The starting design is an antibody Fv modelled against the HTH-type transcriptional activator HxlR. Every structure and binding effect described here is a computed prediction, and nothing has been measured.

Target sequence: MRVCSEGFDEAFIDENRDMYAISFTQYILSGRWKHFILWYLREGPRRYSDIKKYLGGLSQGSLTKQLRELEQDGVIQREVYPEVPPRVEYSLTDRGKKLLPILEKMEAFGREYGG

Starting design: VH: EVQLVQSGAEVKKPGASVKVSCKASGYIFPPLGAYWVRQAPGQGLEWIGEINELLDRTNFNEKFKSRATLTVDTSTSTAYLELSSLRSEDTAVYYCARDTSFDYWGQGTLVTVSS VL: DIQMTQSPSSLSASVGDRVTITCKASQNVEEMLAWFQQKPGKAPKGLIRSVDSLDSGVPSRFSGSGSGTDFTLTISSLQPEDFATYYCQQDFILPWTFGQGTKVEIK

A model of the two together, with the target as the first chain:
Amino acid sequence: MRVCSEGFDEAFIDENRDMYAISFTQYILSGRWKHFILWYLREGPRRYSDIKKYLGGLSQGSLTKQLRELEQDGVIQREVYPEVPPRVEYSLTDRGKKLLPILEKMEAFGREYGG
Amino acid sequence: EVQLVQSGAEVKKPGASVKVSCKASGYIFPPLGAYWVRQAPGQGLEWIGEINELLDRTNFNEKFKSRATLTVDTSTSTAYLELSSLRSEDTAVYYCARDTSFDYWGQGTLVTVSS
Amino acid sequence: DIQMTQSPSSLSASVGDRVTITCKASQNVEEMLAWFQQKPGKAPKGLIRSVDSLDSGVPSRFSGSGSGTDFTLTISSLQPEDFATYYCQQDFILPWTFGQGTKVEIK
């Protein structure tokens, strides 16, 4: 897991266990592109270049950094297939697939209140 | 504050084993992975391997694969590197990191292999 | 294994100089290229990831560029704390490999 620079002390966490769980999920999704990456991967494995093309002309943030963070958090995985040149693909893990309903709820809220 | 504390220096004879520990503290979300490199005296950095407990995956530099073991004890937030069949060329400082930011590293563990 | 070759192996420079270090991969590593800084007796420190994304707390005088096989680390105006050894690393295909390092020394 990545370091959280806005950490809570143990007493606060003990008194707010439900919020800690919510904060954990939000931390996994923290980043400009992570929800786009997770949604795009719902249809199956993708190469780095496919993900980059999907995200378009993004000018900020590192795609490979966010892929490594998602991998570290156990929500995507990287597979190397032996061919010439080697094919590297990213896909959702079972853990990562469980985030998709959460993204759907976020979308529903956004459609109702975000315009 | 985030701290990565490694076990102390070791002096070993050829053929022995060493187990280097890397304890993480100060993370609000405990890291479940570890990344290991080493540096022989006067030499550059050499990647040894990495472990991700969430994915149940360990990746090694092939050079070390037959002699190295990586583990993480989640209850103590401690990662371990064990290197067996030690040789004089294994003399190096061994460094750990516990996330892909690489902002935080252990202080290093000098392992000296001499007869 | 993907071989990472840095140039130069060492350089001498003065405070205020523009410093350029290159890193060449033996095959395409996409944008999965990082730079690390290491001072004597200290652990390495992450500097740049994904070719050009500065790590937290890294001064803006550091920048990275390149793609595929050819990458560059630039320090626009060298400061006293920048005298160190710099390593590139690829994390596209296992094993992750480092360049041999570039030592930046005071002239």

Numbering runs sequentially along each chain rather than following an antibody scheme, and binder residues are labelled heavy or light.

Heavy CDR1 lies against the target's N-terminal region, with heavy Phe29 resting on a helix rich in aromatic residues. Heavy Glu50 and light Asp91 both form salt bridges with target Arg68, while heavy Thr100 hydrogen-bonds to nearby target Gln72. Light CDR1 covers target Tyr48, and light CDR3 reaches target Arg78, Pro86 and Val88. This design is the first baseline.

## Trial 1: heavy N52E

Heavy Asn52, which hydrogen-bonds to the backbone of target Glu71, becomes glutamate. The calculation disfavors the mutation and gives no reliable placement for the variant. Glutamate cannot donate a hydrogen bond as the amide can, and its charge probably suits this acidic stretch poorly.

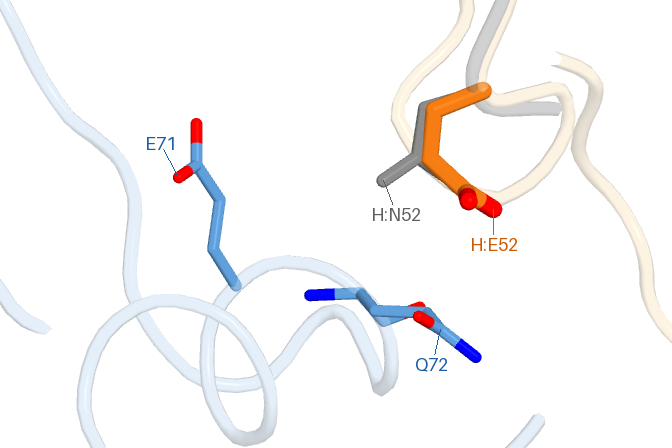
Heavy N52E overlaid on the baseline pose near target Glu71 and Gln72, with the old side chain gray, the new one orange and target residues blue. Here and below, any dashes link polar atoms that lie close in one sampled model; only those that persist from model to model count as bonds in the text.

## Trial 2: light E30A + F92R

Light Glu30 lies against target Tyr48, while light Phe92 contacts target Val88 and bonds through its backbone to target Arg78. Changing them to alanine and arginine is disfavored. The resulting pose is uncertain. A positive charge near target Arg78 may be costly, but the two effects cannot be separated.

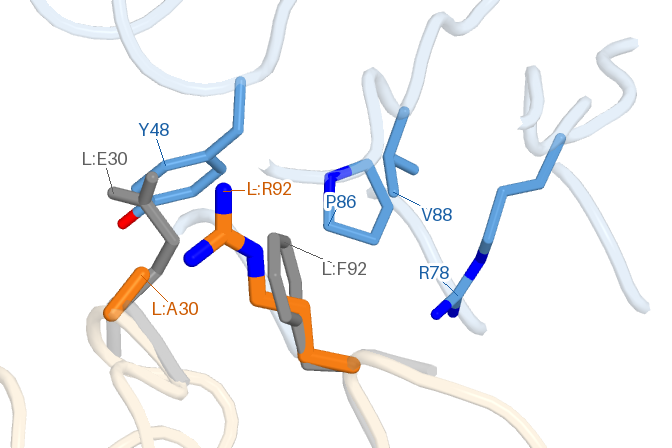
Light E30A + F92R overlaid on the baseline pose, with target Tyr48, Arg78, Pro86 and Val88.

## Trial 3: heavy G33Y + light D91E

Heavy Gly33, with no lasting target contact, becomes tyrosine. Light Asp91, which pairs with target Arg68 and makes a backbone hydrogen bond to target Arg78, becomes glutamate. The calculation strongly favors the pair, and both enter the baseline.

Heavy Tyr33 hydrogen-bonds to target Arg68 and rests on target Gln72. Light Glu91 keeps the aspartate's interactions and also reaches target Thr64. Nearby, light Trp96 gains contact with target Arg78, although light CDR1 loosens and light Arg49 comes close to the like-charged target Arg68. The larger side chains plausibly fill space around that target arginine while offering it polar partners.

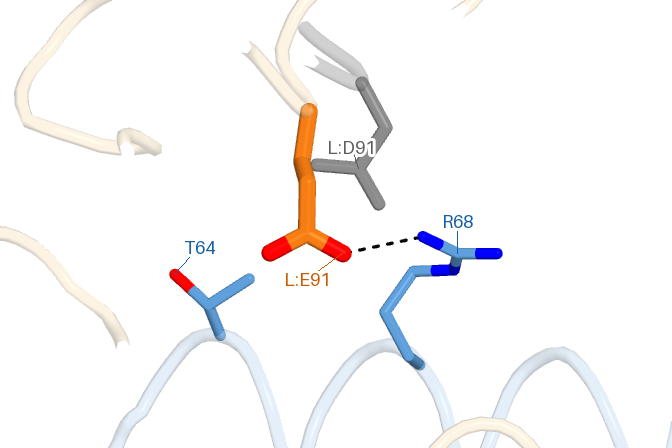
Light D91E with target Thr64 and Arg68.

## Trial 4: heavy F29L

Leucine replaces heavy Phe29, whose ring sits against target Tyr20, Ser23, Phe24 and Tyr27. This is disfavored, so phenylalanine stays. Leucine still meets the aromatic residues but loses target Ser23, suggesting that a broad, flat ring fills this surface better.

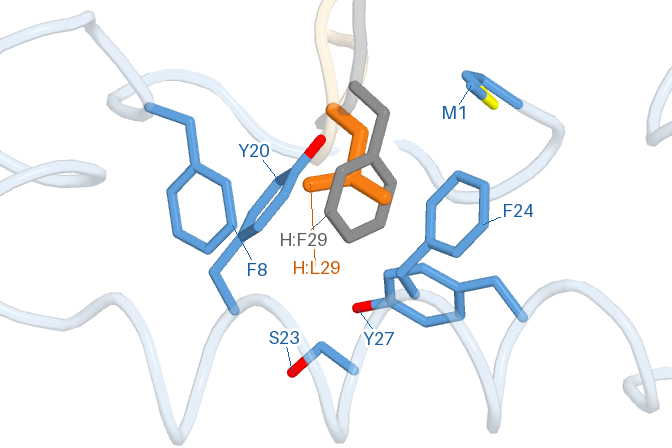
Heavy F29L with target residues including Tyr20, Ser23, Phe24 and Tyr27.

## Trial 5: heavy I28P + light R49I

Heavy Ile28, against target Cys4 and Phe8, becomes proline. Light Arg49, a framework residue touching target Ser62 and close to target Arg68, becomes isoleucine. The combination is strongly disfavored, and no dependable pose emerges. Proline may distort heavy CDR1, outweighing any relief of charge repulsion, though either mutation could be responsible.

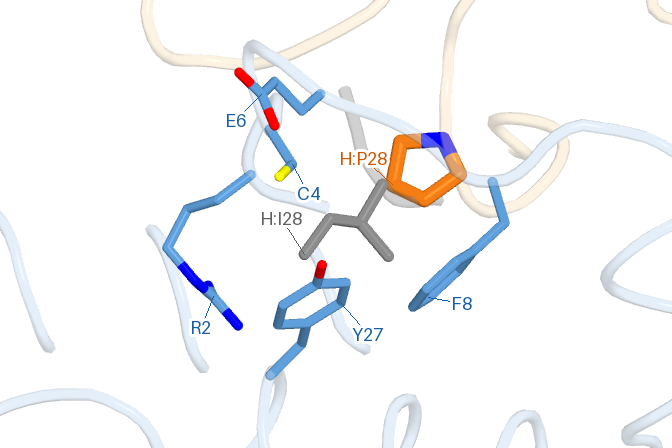
Heavy I28P with target residues including Cys4 and Phe8.

## Trial 6: heavy Y33G + light V29I

Heavy Tyr33, which engages target Arg68 and Gln72, returns to glycine, and light Val29, with no regular contact, becomes isoleucine. The calculation disfavors this variant. Glycine only grazes target Gln72, the isoleucine finds no partner, and light Glu91 and Trp96 lose their contacts with target Arg78. The missing tyrosine is the likelier cause.

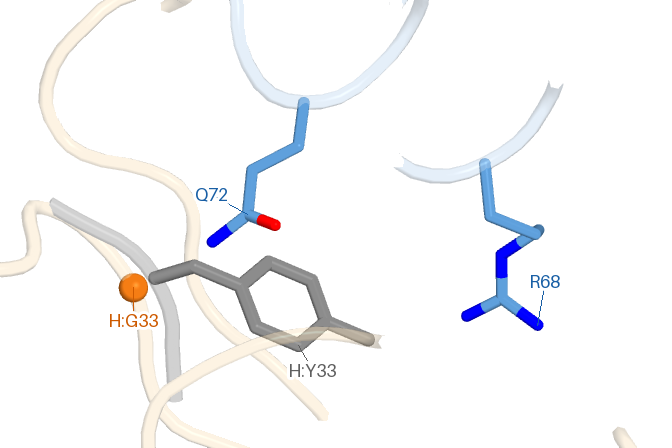
Heavy Y33G with target Arg68 and Gln72.

## Trial 7: heavy I28M + Y104D

Heavy Ile28 contacts target Cys4 and Phe8, and heavy Tyr104 contacts target Val3. With methionine and aspartate in their places, the prediction is essentially unchanged, and the baseline stands. Methionine keeps the isoleucine's partners, while aspartate lets go of target Val3, so that contact appears dispensable.

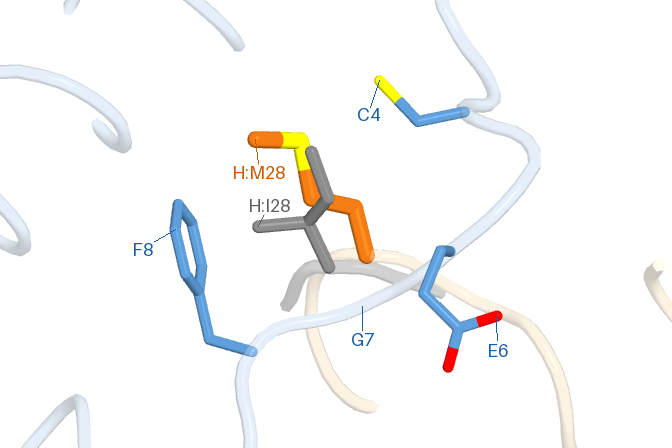
Heavy I28M with target Cys4, Glu6, Gly7 and Phe8.

## Trial 8: light F92H

Light Phe92, which meets target Val88 with its ring and target Arg78 with its backbone, becomes histidine. The swap is disfavored by the calculation. Histidine still touches the valine, but the backbone hydrogen bond disappears, as does the bond from light Ser50 to target Ser62. A smaller, more polar ring may seat the loop less well.

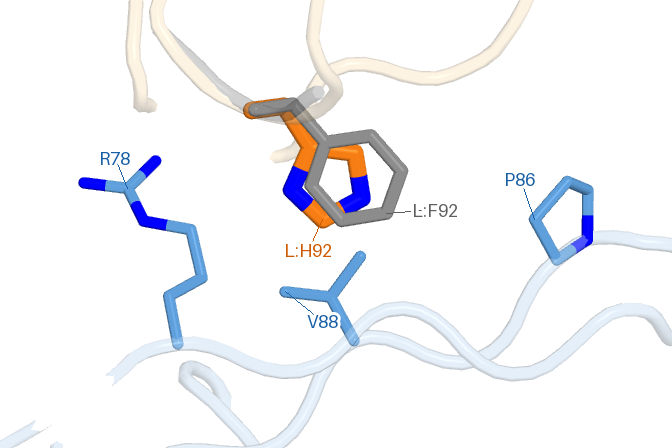
Light F92H with target Arg78, Pro86 and Val88.

## Trial 9: heavy Y27K

Heavy Tyr27 only brushes target Arg2 and Gly7 in the baseline. Lysine here is strongly disfavored, leaving the complex without a trustworthy pose. Such faint contacts do not explain so large an effect, and the ring may instead support the shape of heavy CDR1.

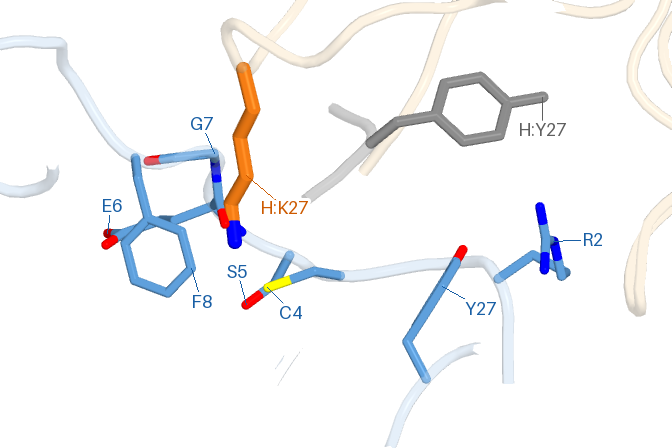
Heavy Y27K overlaid on the baseline pose, with target residues including Arg2 and Gly7.

## Trial 10: heavy F29I + light W96Q

Isoleucine replaces heavy Phe29 on the aromatic patch, and glutamine replaces light Trp96, which lies against target Arg68 and Arg78. The calculation strongly disfavors the result. Isoleucine picks up target Met1 but loses target Ser23 and Tyr27, and glutamine scarcely reaches target Arg68. Removing both aromatic side chains probably thins the packing in separate parts of the interface.

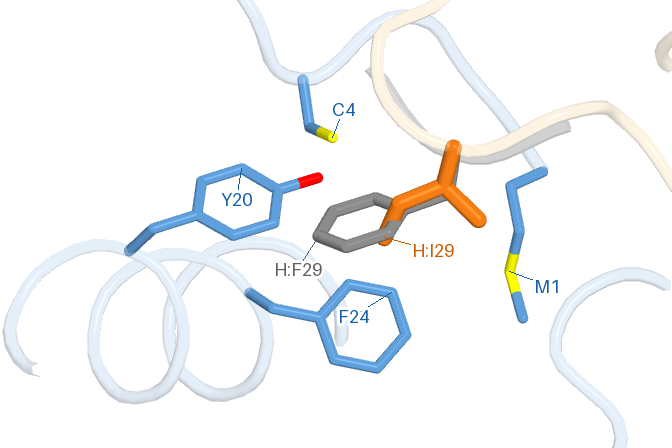
Heavy F29I, with the baseline binder overlaid on the new pose, beside target Met1, Cys4, Tyr20 and Phe24.

## Trial 11: heavy F29M + light F92A

Heavy Phe29, on the same patch, becomes methionine, while light Phe92, beside target Val88 and Arg78, becomes alanine. This pair is strongly disfavored. Its contacts cannot be assigned reliably, but the result agrees with the single mutations in suggesting that phenylalanine suits both sites.

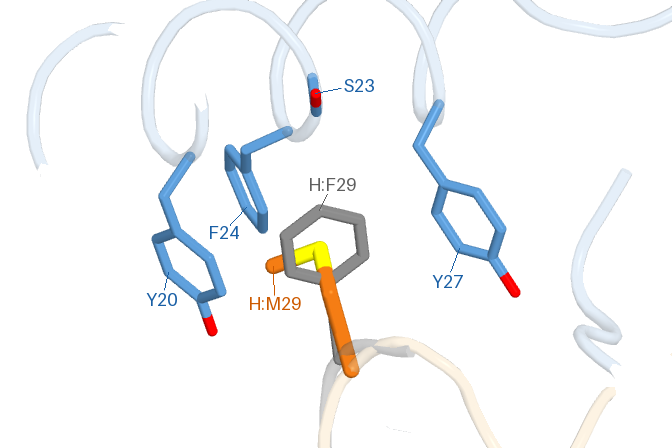
Heavy F29M overlaid on the baseline pose, with target Tyr20, Ser23, Phe24 and Tyr27.

## Trial 12: heavy R98K + D103G

Heavy Arg98, in marginal contact with target Gln72, becomes lysine. Heavy Asp103, salt-bridged to target Lys65, becomes glycine. The calculation disfavors them by a wide margin and settles on no clear pose. Glycine cannot keep the salt bridge, and changing both ends of heavy CDR3 may also unsettle the loop.

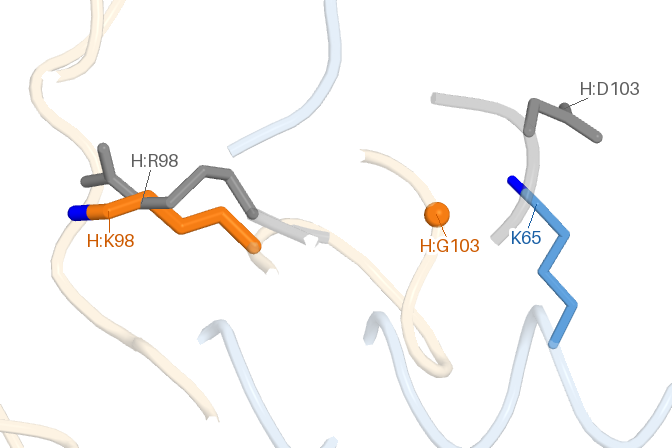
Heavy R98K + D103G with target Lys65.

## Trial 13: heavy N52Q + R98V

Heavy Asn52, now bonded to the backbone of target Gln72, becomes glutamine, and heavy Arg98, which skims the same residue, becomes valine. The variant is strongly disfavored, and its placement is uncertain. A longer amide may overshoot the backbone, or heavy CDR3 may depend on the arginine for support.

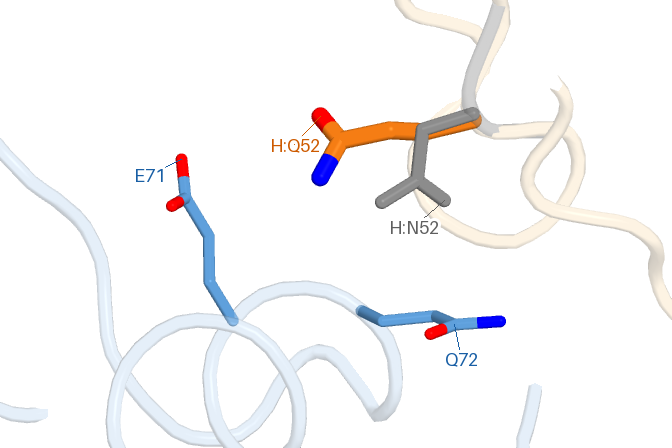
Heavy N52Q with target Glu71 and Gln72.

## Trial 14: heavy T100V

Heavy Thr100 leans on target Arg68 and hydrogen-bonds to target Gln72 through both side chain and backbone. Valine in its place is favored by the calculation and joins the baseline. It keeps the backbone bond and nestles against target Arg68, Glu69 and Gln72. The two side chains are similar in shape, so packing against the carbon portions of these polar residues seems worth more than the hydroxyl's bond.

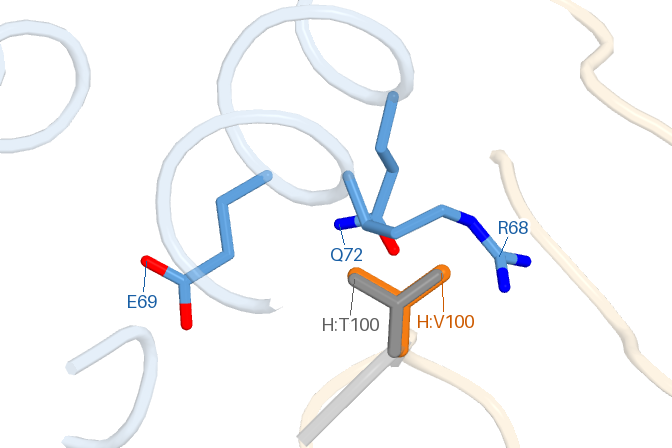
Heavy T100V with target Arg68, Glu69 and Gln72.

## Trial 15: light V29I

Light Val29, which has no persistent target contact, becomes isoleucine, this time alone. The calculation is indifferent, and valine stays. Isoleucine also fails to engage the target, supporting the inference that the loss in trial 6 comes from removing heavy Tyr33.

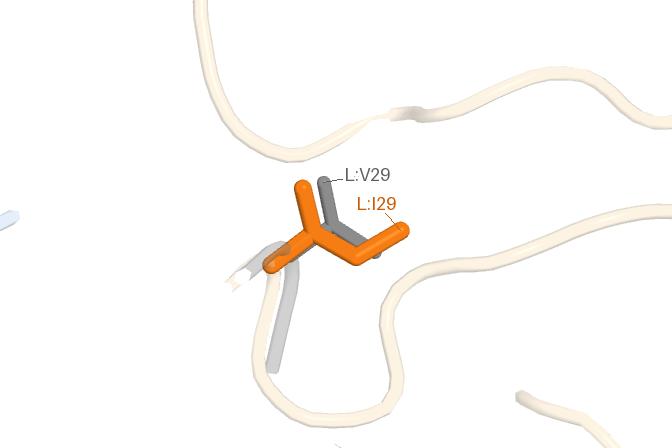
Light V29I, with no target residue near enough to draw.

## Trial 16: heavy S101G + light L94V

Heavy Ser101, at the fringe of target Lys65 and Glu69, becomes glycine, and light Leu94, without a stable contact, becomes valine. The pair is neither favored nor disfavored and is not kept. Glycine just reaches target Lys65 and valine stays clear, so little changes at the interface.

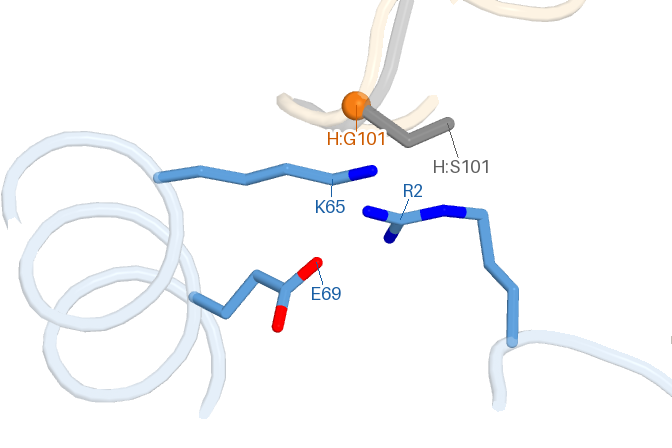
Heavy S101G with target Arg2, Lys65 and Glu69.

## Trial 17: light I93M + L94V

Light Ile93, against target Pro86 and Val88, becomes methionine, and the noncontacting light Leu94 becomes valine. The calculation favors this pair, and both are carried forward.

Methionine keeps target Pro86 and trades target Val88 for Val80, while light Val94 makes no lasting contact. Elsewhere, heavy Leu55 meets target Glu71, heavy Arg57 bonds to the backbone of target Arg78, and light Glu30 loses a salt bridge with target Arg47. Methionine's flexible reach is a plausible explanation, although it is not tested alone.

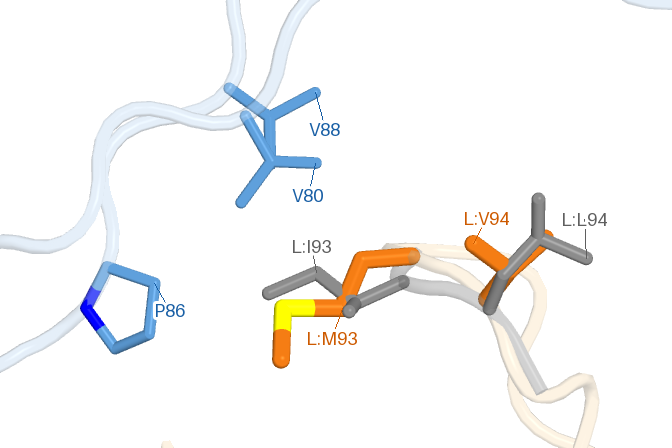
Light I93M + L94V with target Val80, Pro86 and Val88.

## Trial 18: light E91H

Histidine replaces light Glu91, which touches target Thr64, pairs with target Arg68 and makes a backbone bond to target Arg78. The mutation is strongly disfavored. Histidine keeps the backbone bond and lies against target Arg68, but the salt bridge and threonine contact vanish, along with light CDR2 hydrogen bonds to target Ser62. Negative charge appears important here.

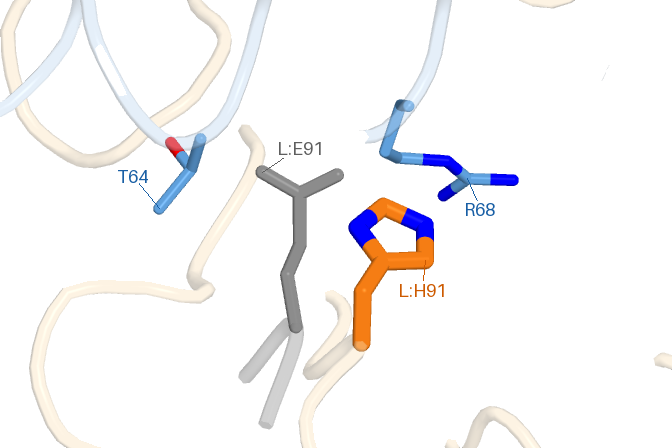
Light E91H with target Thr64 and Arg68.

## The final design

The best design is the baseline from trial 17, carrying heavy G33Y + T100V and light D91E + I93M + L94V. The calculation strongly favors it over the start and models its interface with confidence.

Final design: VH: EVQLVQSGAEVKKPGASVKVSCKASGYIFPPLYAYWVRQAPGQGLEWIGEINELLDRTNFNEKFKSRATLTVDTSTSTAYLELSSLRSEDTAVYYCARDVSFDYWGQGTLVTVSS VL: DIQMTQSPSSLSASVGDRVTITCKASQNVEEMLAWFQQKPGKAPKGLIRSVDSLDSGVPSRFSGSGSGTDFTLTISSLQPEDFATYYCQQEFMVPWTFGQGTKVEIK

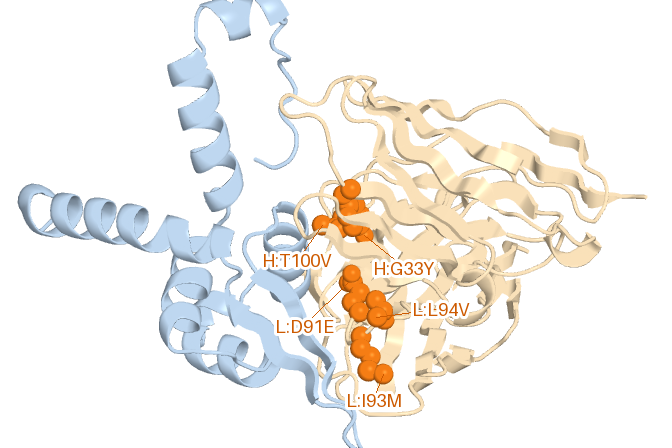
The whole final complex, with the target pale blue, the binder pale orange and side chains that differ from the start as orange spheres.

Against HxlR, the predictions favor surrounding target Arg68 with acids and aromatic rings: heavy Glu50 and light Glu91 for salt bridges, heavy Tyr33 for a hydrogen bond, and light Trp96 for packing. Beside them, they prefer a compact nonpolar residue at heavy 100 and a short amide at heavy 52 that can bond to the target backbone. Farther out, they favor phenylalanine at heavy 29 against target Tyr20, Phe24 and Tyr27, phenylalanine at light 92 against target Val88, and probably a flexible hydrophobic residue at light 93.

The predictions argue against shrinking either phenylalanine, removing the charge at light 91, placing an acid at heavy 52 or putting lysine at heavy 27. Proline at heavy 28 and changes to light Arg49, heavy Arg98 or heavy Asp103 also look risky, though that evidence comes only from paired mutations.